Substitutions in a minibinder against a Pseudomonas DUF4123 domain-containing protein

The starting design is a 64-residue helical minibinder that rests its third and fourth helices against the target, a DUF4123 domain-containing protein from Pseudomonas. All structures and outcomes here are computed, with each verdict resting on a predicted interface rather than an experiment.

Target: MHDSQSRMSAMEKPIQSPFEQAPNPHLRCVILEATADPDLHRWLYQLAPDGIPQWAPLFLDTPYHSLADQGPALVMSNTSDQWSDYANALLSQSDAGCILYLESAQHWQAAIEHCQSLLSVRTEEHPDQLMRFFEPRWLEPLLMALSEGEKQAFLGPFSGLAWRNELGWRYTERNQPWDGTVQEPGWLWLGQQRRQEMERARLRLLAAEMAEGYRSVIDSSPAEEFVFTQLSNAYAAGVTQKAQYERWLRLTLSQGTQFWQSKPVNSILARQDLAISTKLDELESLSS

Starting design: MSEEKYEKIKSLLLKDEDKLEELLAEMTQEEIKEFILYAYDKENKPILFNFIAVNYQFEKKRNR

The predicted pose of the binder on its target:
Amino acid sequence: MHDSQSRMSAMEKPIQSPFEQAPNPHLRCVILEATADPDLHRWLYQLAPDGIPQWAPLFLDTPYHSLADQGPALVMSNTSDQWSDYANALLSQSDAGCILYLESAQHWQAAIEHCQSLLSVRTEEHPDQLMRFFEPRWLEPLLMALSEGEKQAFLGPFSGLAWRNELGWRYTERNQPWDGTVQEPGWLWLGQQRRQEMERARLRLLAAEMAEGYRSVIDSSPAEEFVFTQLSNAYAAGVTQKAQYERWLRLTLSQGTQFWQSKPVNSILARQDLAISTKLDELESLSS
Amino acid sequence: MSEEKYEKIKSLLLKDEDKLEELLAEMTQEEIKEFILYAYDKENKPILFNFIAVNYQFEKKRNR
């Protein structure tokens, strides 16, 4: 019936942790990897409430099968509080995994196949590029770059997804019933244009984070757009890492939005023989 | 889980998967869980995941 505001707006208030909210009526599945905890498989079996856990090693039966012991595990909802506490602790870390809501256990096999279909995307250069869609650093920019129809296809048999970024928990849900289709691997196109859109989305996410952290010293409104503009200038100058973007923002705030165009600064930025970190060192020295 | 039973399952996993599947058909889920936790305590992780993978494929065939 009603579009929820979480369906229509990623800019609404962050949700509370899914583990601390009233229970969702749908089955709360998770994707986790042994890279987050080398003892993951032990805890899967030890914390299962009855018998063996219901789960799938997502790399098994894919071209990535040789990495299956280190790869993503899709784990079905269970009633163990100990499992829920364990999963919450891991999923509250950035990039550790995500939560996927399933309406019915009858869809479990389709859910496994759907997740496996997302592991291989198609690009101009490769028919089967690995895509770690379950890591929030890839998940969220991808969702921001997809059309509404593509988001519905991405969700497949899942009614919703939750994940954590640096500012809190995020949630999205389908706005149309699942059509019952399980796609073949490689159905998702991730060409150069879409990768550029994802990079722009990453800069927006970083700008939102930095706008929150520097709110008290930013007079422009909206602060997020101000920061996004400055990070875009940094990107054009060759900045690639979060810490470097933050140094650039601090220079902007201390020296003005046009600091990078001044003659001494422009000369340093034009140097082809300097790494960007060295350029930033020199720019910071000029201001002392 | 006895050392003898552990070694039997491990041997079948390495050498005779068809007989392992026959044994799996007769094991309870608790017995399977006991093997996995026993194997994990011995820190034999390459063997452990191979068993997990075989059991996963076996269950997939039965539930198909």
């Amino acid at each position: 019936m009603h579009d929820s505001q979480s369906r229509m707006s990623a800019m609404e208030k962050p949700i509370q942790s899914p583990f601390e909210q009233a229970p969702n009526p749908h089955l709360r599945c998770v994707i986790l990897e042994a890279t987050a905890d080398p003892d993951l498989h032990r805890w899967l079996y030890q914390l299962a409430p009855d018998g063996i856990p219901q789960w799938a090693p997502l790399f098994l039966d894919t071209p990535y099968h040789s990495l299956a012991d280190q790869g993503p595990a899709l784990v079905m909802s269970n009633t163990s509080d100990q499992w829920s506490d364990y999963a919450n602790a891991l999923l509250s870390q950035s990039d550790a995994g995500c939560i996927l809501y399933l309406e019915s256990a009858q869809h479990w096999q389709a859910a496994i196949e759907h997740c496996q279909s997302l592991l291989s995307v198609r690009t101009e250069e490769h028919p089967d590029q690995l895509m770690r869609f379950f890591e929030p650093r890839w998940l969220e920019p991808l969702l921001m770059a997809l059309s509404e129809g593509e988001k519905q296809a991405f969700l497949g048999p899942f009614s919703g997804l939750a994940w954590r970024n640096e500012l809190g928990w995020r949630y999205t849900e389908r706005n149309q019933p699942w059509d019952g289709t399980v796609q073949e691997p490689g159905w998702l196109w991730l060409g150069q244009q879409r990768r550029q859109e994802m990079e722009r989305a990453r800069l927006r996410l970083l700008a939102a984070e930095m706008a929150e952290g520097y709110r008290s010293v930013i007079d422009s409104s909206p602060a997020e757009e101000f920061v996004f503009t400055q990070l875009s200038n940094a990107y054009a100058a060759g900045v690639t890492q979060k810490a470097q973007y933050e140094r650039w923002l601090r220079l902007t705030l201390s020296q003005g939005t046009q600091f990078w165009q001044s003659k001494p600064v422009n000369s340093i930025l034009a140097r082809q023989d300097l790494a960007i970190s060295t350029k930033l060192d020199e720019l910071e020295s000029l201001s002392s | 889980m006895s050392e003898e039973k552990y070694e039997k399952i491990k041997s079948l996993l390495l050498k005779d998967e068809d007989k392992l599947e026959e044994l799996l058909a007769e094991m309870t889920q608790e017995e399977i869980k006991e093997f996995i936790l026993y194997a994990y305590d011995k820190e034999n992780k390459p063997i452990l995941f191979n068993f997990i993978a075989v059991n996963y494929q076996f269950e997939k065939k039965r539930n198909r």

Binder helix 3 runs along the target's Arg42, Tyr45 and Gln46 to the loop bearing Gly51 and Ile52. On helix 4, binder Phe49 lies among the target's His41, Pro57, Ala68 and Asp69, and later turns reach its Leu60 and Asp61. Each trial makes substitutions in the reference, the best binder so far.

Trial 1. With Q29H, L37K, K45N and A53L, predicted affinity decreases sharply. No reliable pose emerges. Binder Gln29, Leu37 and Ala53 previously lay against target Ile52, Gln46 and Leu60, respectively, while Lys45 made little contact. Added charge at 37 or bulk at 53 could disturb packing, but neither is tested alone.

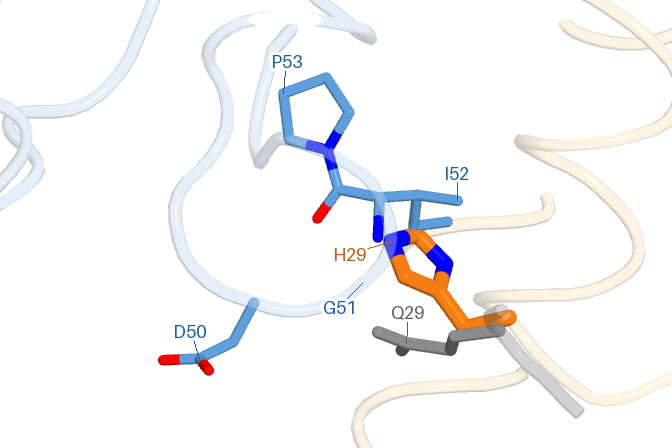
Q29H laid onto the reference pose near target Gly51 and Ile52, with the old side chain gray, the new one orange and target residues blue. Here and below, any dashes link polar atoms that lie close in one sampled model; the description keeps to bonds found in a majority of the models.

Trial 2. E30D, L37A, K45L and Q57L together rank far lower. The model cannot place this variant confidently. Leucine cannot reproduce binder Gln57's hydrogen bond to target Asp61, and shorter side chains at 30 and 37 may fall short of the target's Gly51 backbone and Gln46.

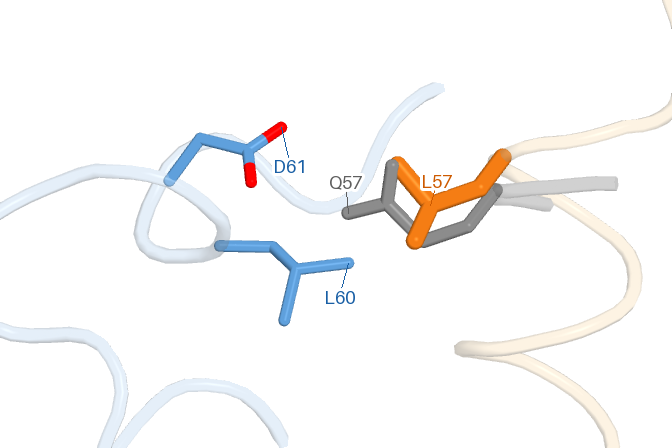
Q57L laid onto the reference pose beside target Leu60 and Asp61.

Trial 3. Q57Y alone greatly reduces predicted binding. Binder Gln57 packed against target Leu60 and hydrogen-bonded to Asp61, but without a dependable pose for the tyrosine variant, the cause is unclear.

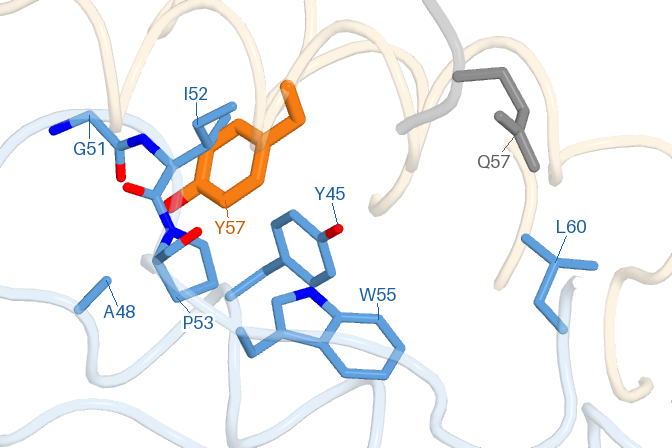
Q57Y laid onto the reference pose, with target residues including Tyr45, Trp55 and Leu60.

Trial 4. With S11D, P46K, N55Y and Q57Y, the modelled interface improves, and this variant becomes the reference. Binder Tyr55 packs against target Ile52, which Asn55 only grazed. Binder Tyr57 covers target Leu60 and Asp61 and hydrogen-bonds to the latter's side chain and backbone, while binder Tyr56 also gains a bond to Asp61. Positions 11 and 46 make no lasting contact. Given trial 3, the effect of Tyr57 evidently depends on its companions, though none can be credited individually.

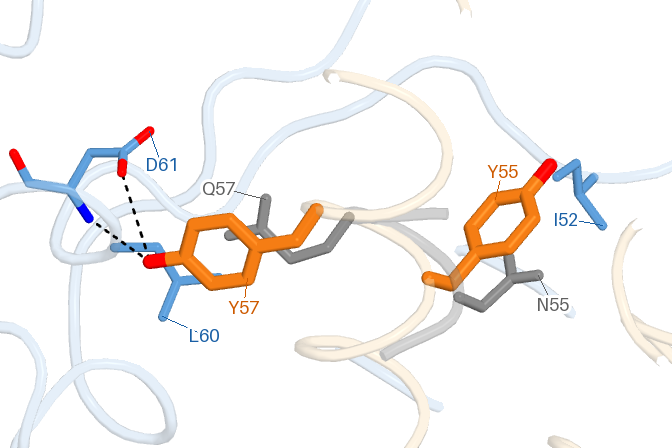
Q57Y and N55Y with target Ile52, Leu60 and Asp61.

Trial 5. The combination K19L, I36L, Y40M and I52E is far inferior by the score. Its placement is uncertain. Glutamate puts a charge where binder Ile52 met target Trp55, and methionine lacks the ring and hydroxyl that binder Tyr40 presented to target Asp39 and Arg42. Either could be costly. Binder Ile36 contacted target Tyr45, whereas Lys19 lay outside the interface.

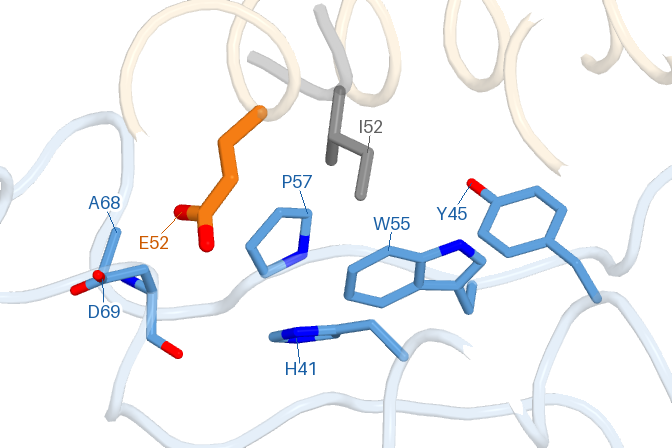
I52E laid onto the reference pose near target Tyr45 and Trp55.

Trial 6. Predicted affinity decreases with D41E, L48F, I52V and Y56F. Binder Glu41 keeps the salt bridge to target Arg42, Val52 still meets target Trp55, and Phe48 gains contact with target His41 and Tyr45. Lacking a hydroxyl, however, binder Phe56 loses the hydrogen bonds to target Asp61 and Gln116, and neighbouring Tyr57 loses contacts too. These losses may outweigh the new packing.

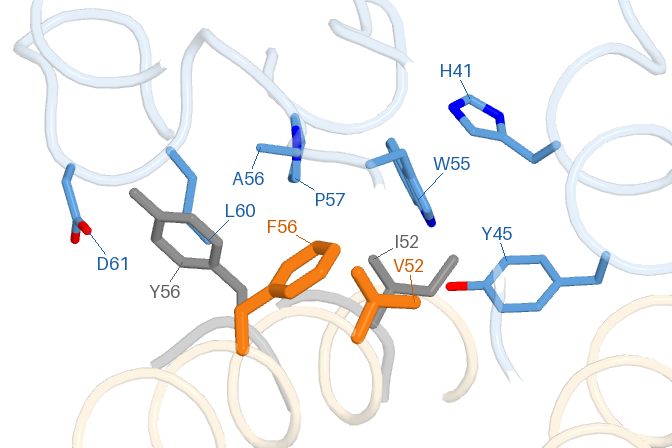
Y56F and I52V with target Trp55, Leu60 and Asp61.

Trial 7. I36L leaves predicted binding essentially unchanged, and the reference stands. Leucine packs against target Tyr45 as isoleucine did, suggesting that either aliphatic shape suits this ring and that I36L alone does not explain trial 5.

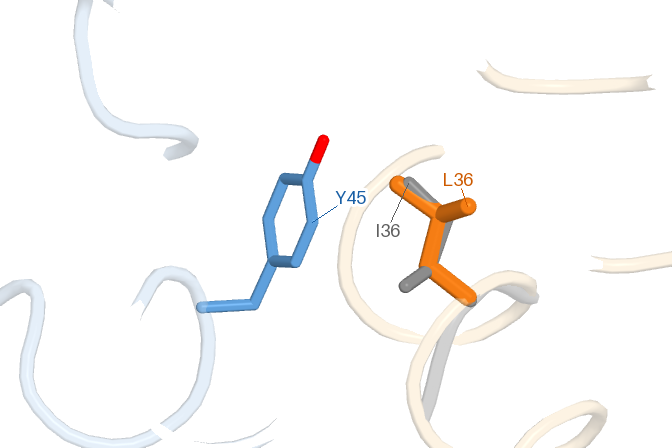
I36L beside target Tyr45.

Trial 8. Under K8I, Q29K, K33R and F49Y, the modelled interface deteriorates markedly. Binder Tyr49 keeps target His41 and Asp69 but loses Pro57 and Ala68, perhaps because its hydroxyl fits poorly. Of Lys33's three hydrogen bonds to the target backbone, Arg33 retains only that to Tyr45. Binder Lys29 still meets target Ile52 but no longer Gly51, and position 8 stays outside the interface.

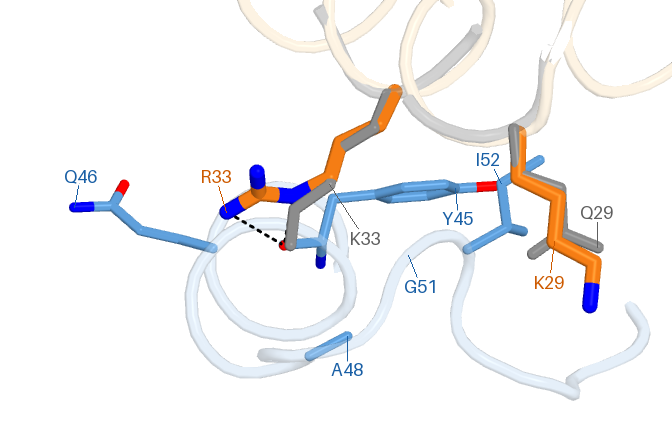
K33R and Q29K near target Tyr45, Ala48, Gly51 and Ile52.

Trial 9. L48A ranks far higher and becomes the reference. Neither leucine nor alanine here contacts the target steadily, so the effect appears indirect. Binder Tyr40 gains a backbone hydrogen bond to target Arg42, and binder Ile52 regains packing on target Tyr45, although three hydrogen bonds elsewhere disappear. The smaller side chain may let the helices settle more favorably, but the contacts do not fully explain the gain.

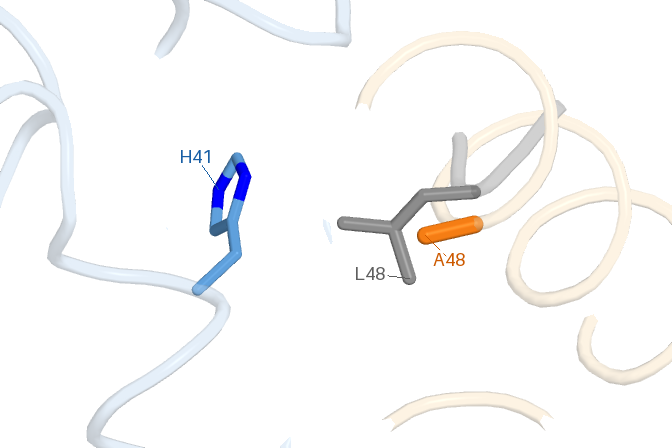
L48A with target His41.

Trial 10. F49D reduces predicted binding. The phenyl ring packed against target His41, Pro57, Ala68 and Asp69, whereas aspartate only brushes His41 and Gln70. The small, charged side chain probably leaves this site underfilled and may be repelled by target Asp69.

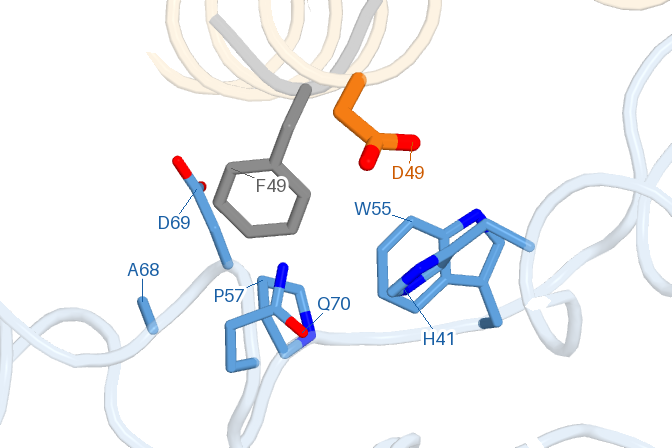
F49D among target His41, Pro57, Ala68, Asp69 and Gln70.

Trial 11. Q29K, Y40L, F49Y and K60R produce a large decrease in predicted affinity. Binder Tyr49 again loses target Pro57 and Ala68. Binder Leu40 retains packing on target Arg42 but loses the backbone bond to it and the contact with His41. Binder Lys29 still meets target Ile52, and Arg60 keeps the salt bridge to target Asp61. Both Q29K and F49Y also appear in trial 8, so their effects cannot be separated.

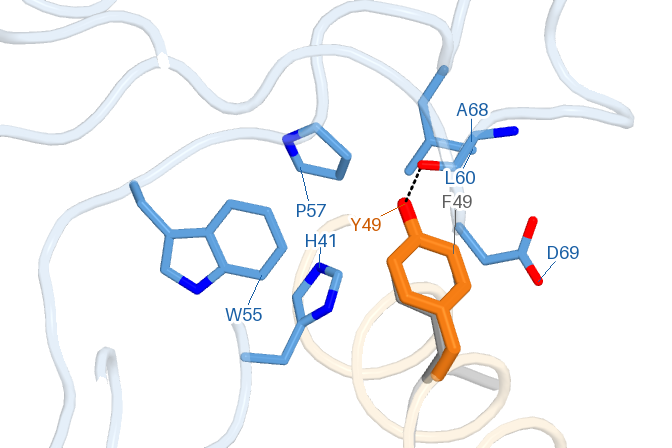
F49Y among target His41, Pro57, Ala68 and Asp69.

Trial 12. A variant carrying K33E, L37R, Y40R and D41P ranks far lower. No convincing pose is found. Glutamate cannot replace binder Lys33 as a donor to the target's backbone carbonyls. Proline removes the salt bridge to target Arg42 and may distort the helix, while the two new arginines bring positive charge near that same residue.

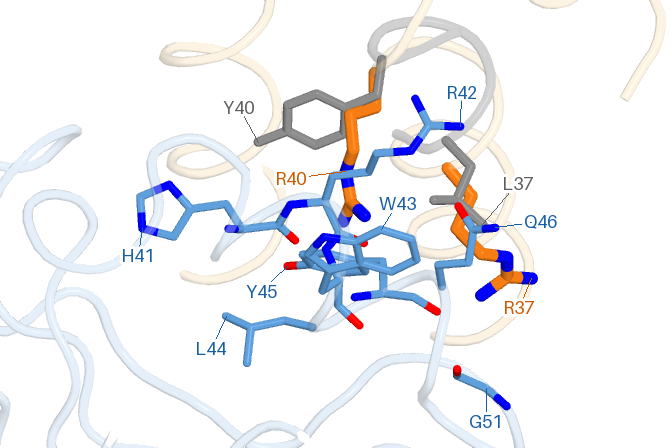
Y40R and L37R laid onto the reference pose near target Arg42, Tyr45 and Gln46.

Trial 13. With E4K, Q29E, K33R and Y40F, predicted affinity is about the same, and none is carried forward. Binder Phe40 preserves Tyr40's contacts with target His41 and Arg42, suggesting that the hydroxyl is dispensable. Binder Arg33 bonds to the target backbone at Tyr45 and Ala48, Glu29 still meets target Ile52, and position 4 makes no steady contact.

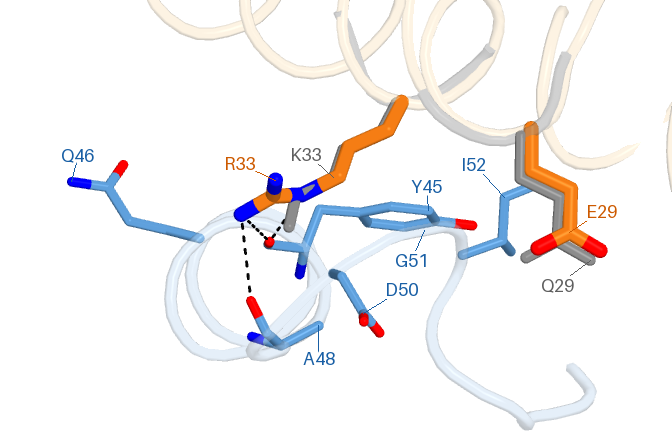
K33R and Q29E near target Tyr45, Ala48, Gly51 and Ile52.

Trial 14. Y55M ranks level with the reference, which is retained. Methionine scarcely reaches target Ile52, where tyrosine packed, so this contact seems to contribute little at this stage.

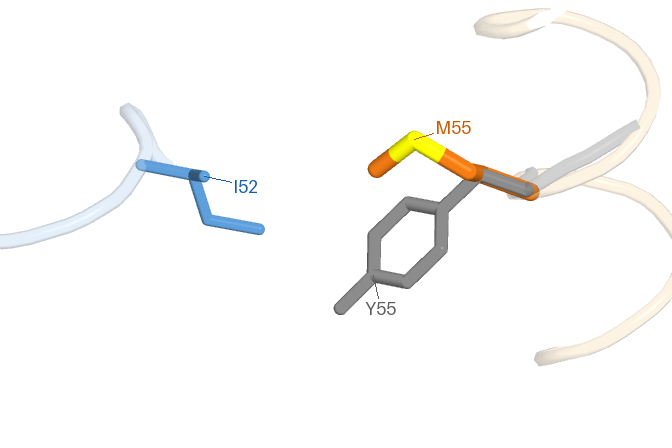
Y55M beside target Ile52.

Trial 15. Predicted binding is effectively unchanged by I32V, which is not adopted. Valine, one carbon smaller, still provides a nonpolar contact with target Ile52. Binder Tyr56 loses its hydrogen bond to target Gln116 without evident cost.

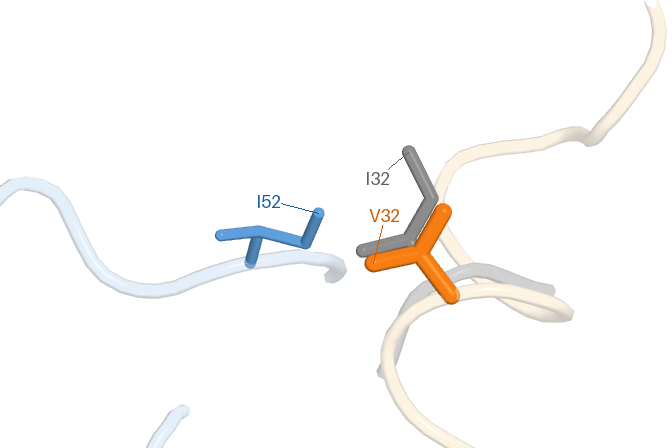
I32V beside target Ile52.

Trial 16. F49H is inferior by the score. Like aspartate, histidine makes only glancing contact with target His41 and Gln70, giving up phenylalanine's packing. A smaller, more polar ring appears insufficient for this site.

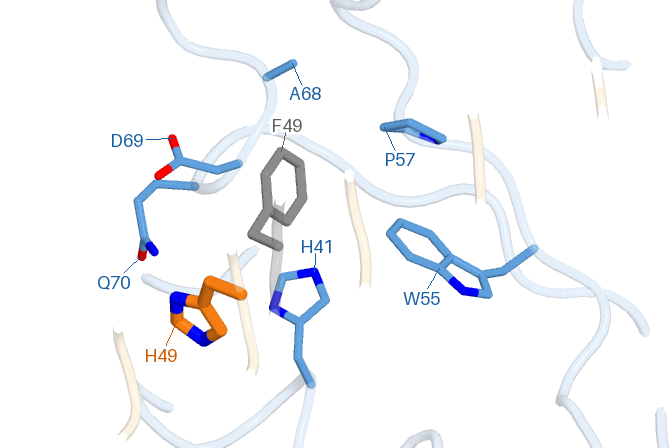
F49H among target His41, Pro57, Ala68, Asp69 and Gln70.

The best design is that of trial 9, which carries S11D, P46K, L48A, N55Y and Q57Y. It ranks far above the start, and its interface is predicted with confidence.

Final design: MSEEKYEKIKDLLLKDEDKLEELLAEMTQEEIKEFILYAYDKENKKIAFNFIAVYYYFEKKRNR

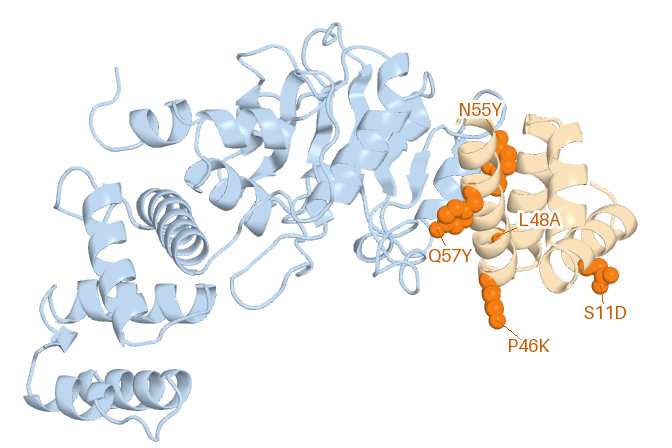
The final complex, with the target pale blue, the binder pale orange and side chains that differ from the start as orange spheres.

Against this target, the predictions favor phenylalanine at binder position 49, filling the site beside target His41 and Pro57, and a small alanine at 48. Aliphatic side chains at binder positions 32, 36, 37 and 52 cover the target's Ile52, Tyr45 and Trp55, with valine tolerated at 32 and leucine at 36. The best-ranked designs also have an aromatic ring at 40, an acid at 41 for target Arg42, and a basic hydrogen-bond donor at 33 for the target backbone. Binder Tyr56, Tyr57 and Lys60 surround target Asp61, although Tyr57 is favorable only as part of the trial 4 combination. The clearest thing to avoid is a smaller, polar residue at 49. Tyrosine at 49, an acid at 33 or 52, a base at 37 and loss of the hydroxyl at 56 are also suspect, but each was tested only alongside other substitutions.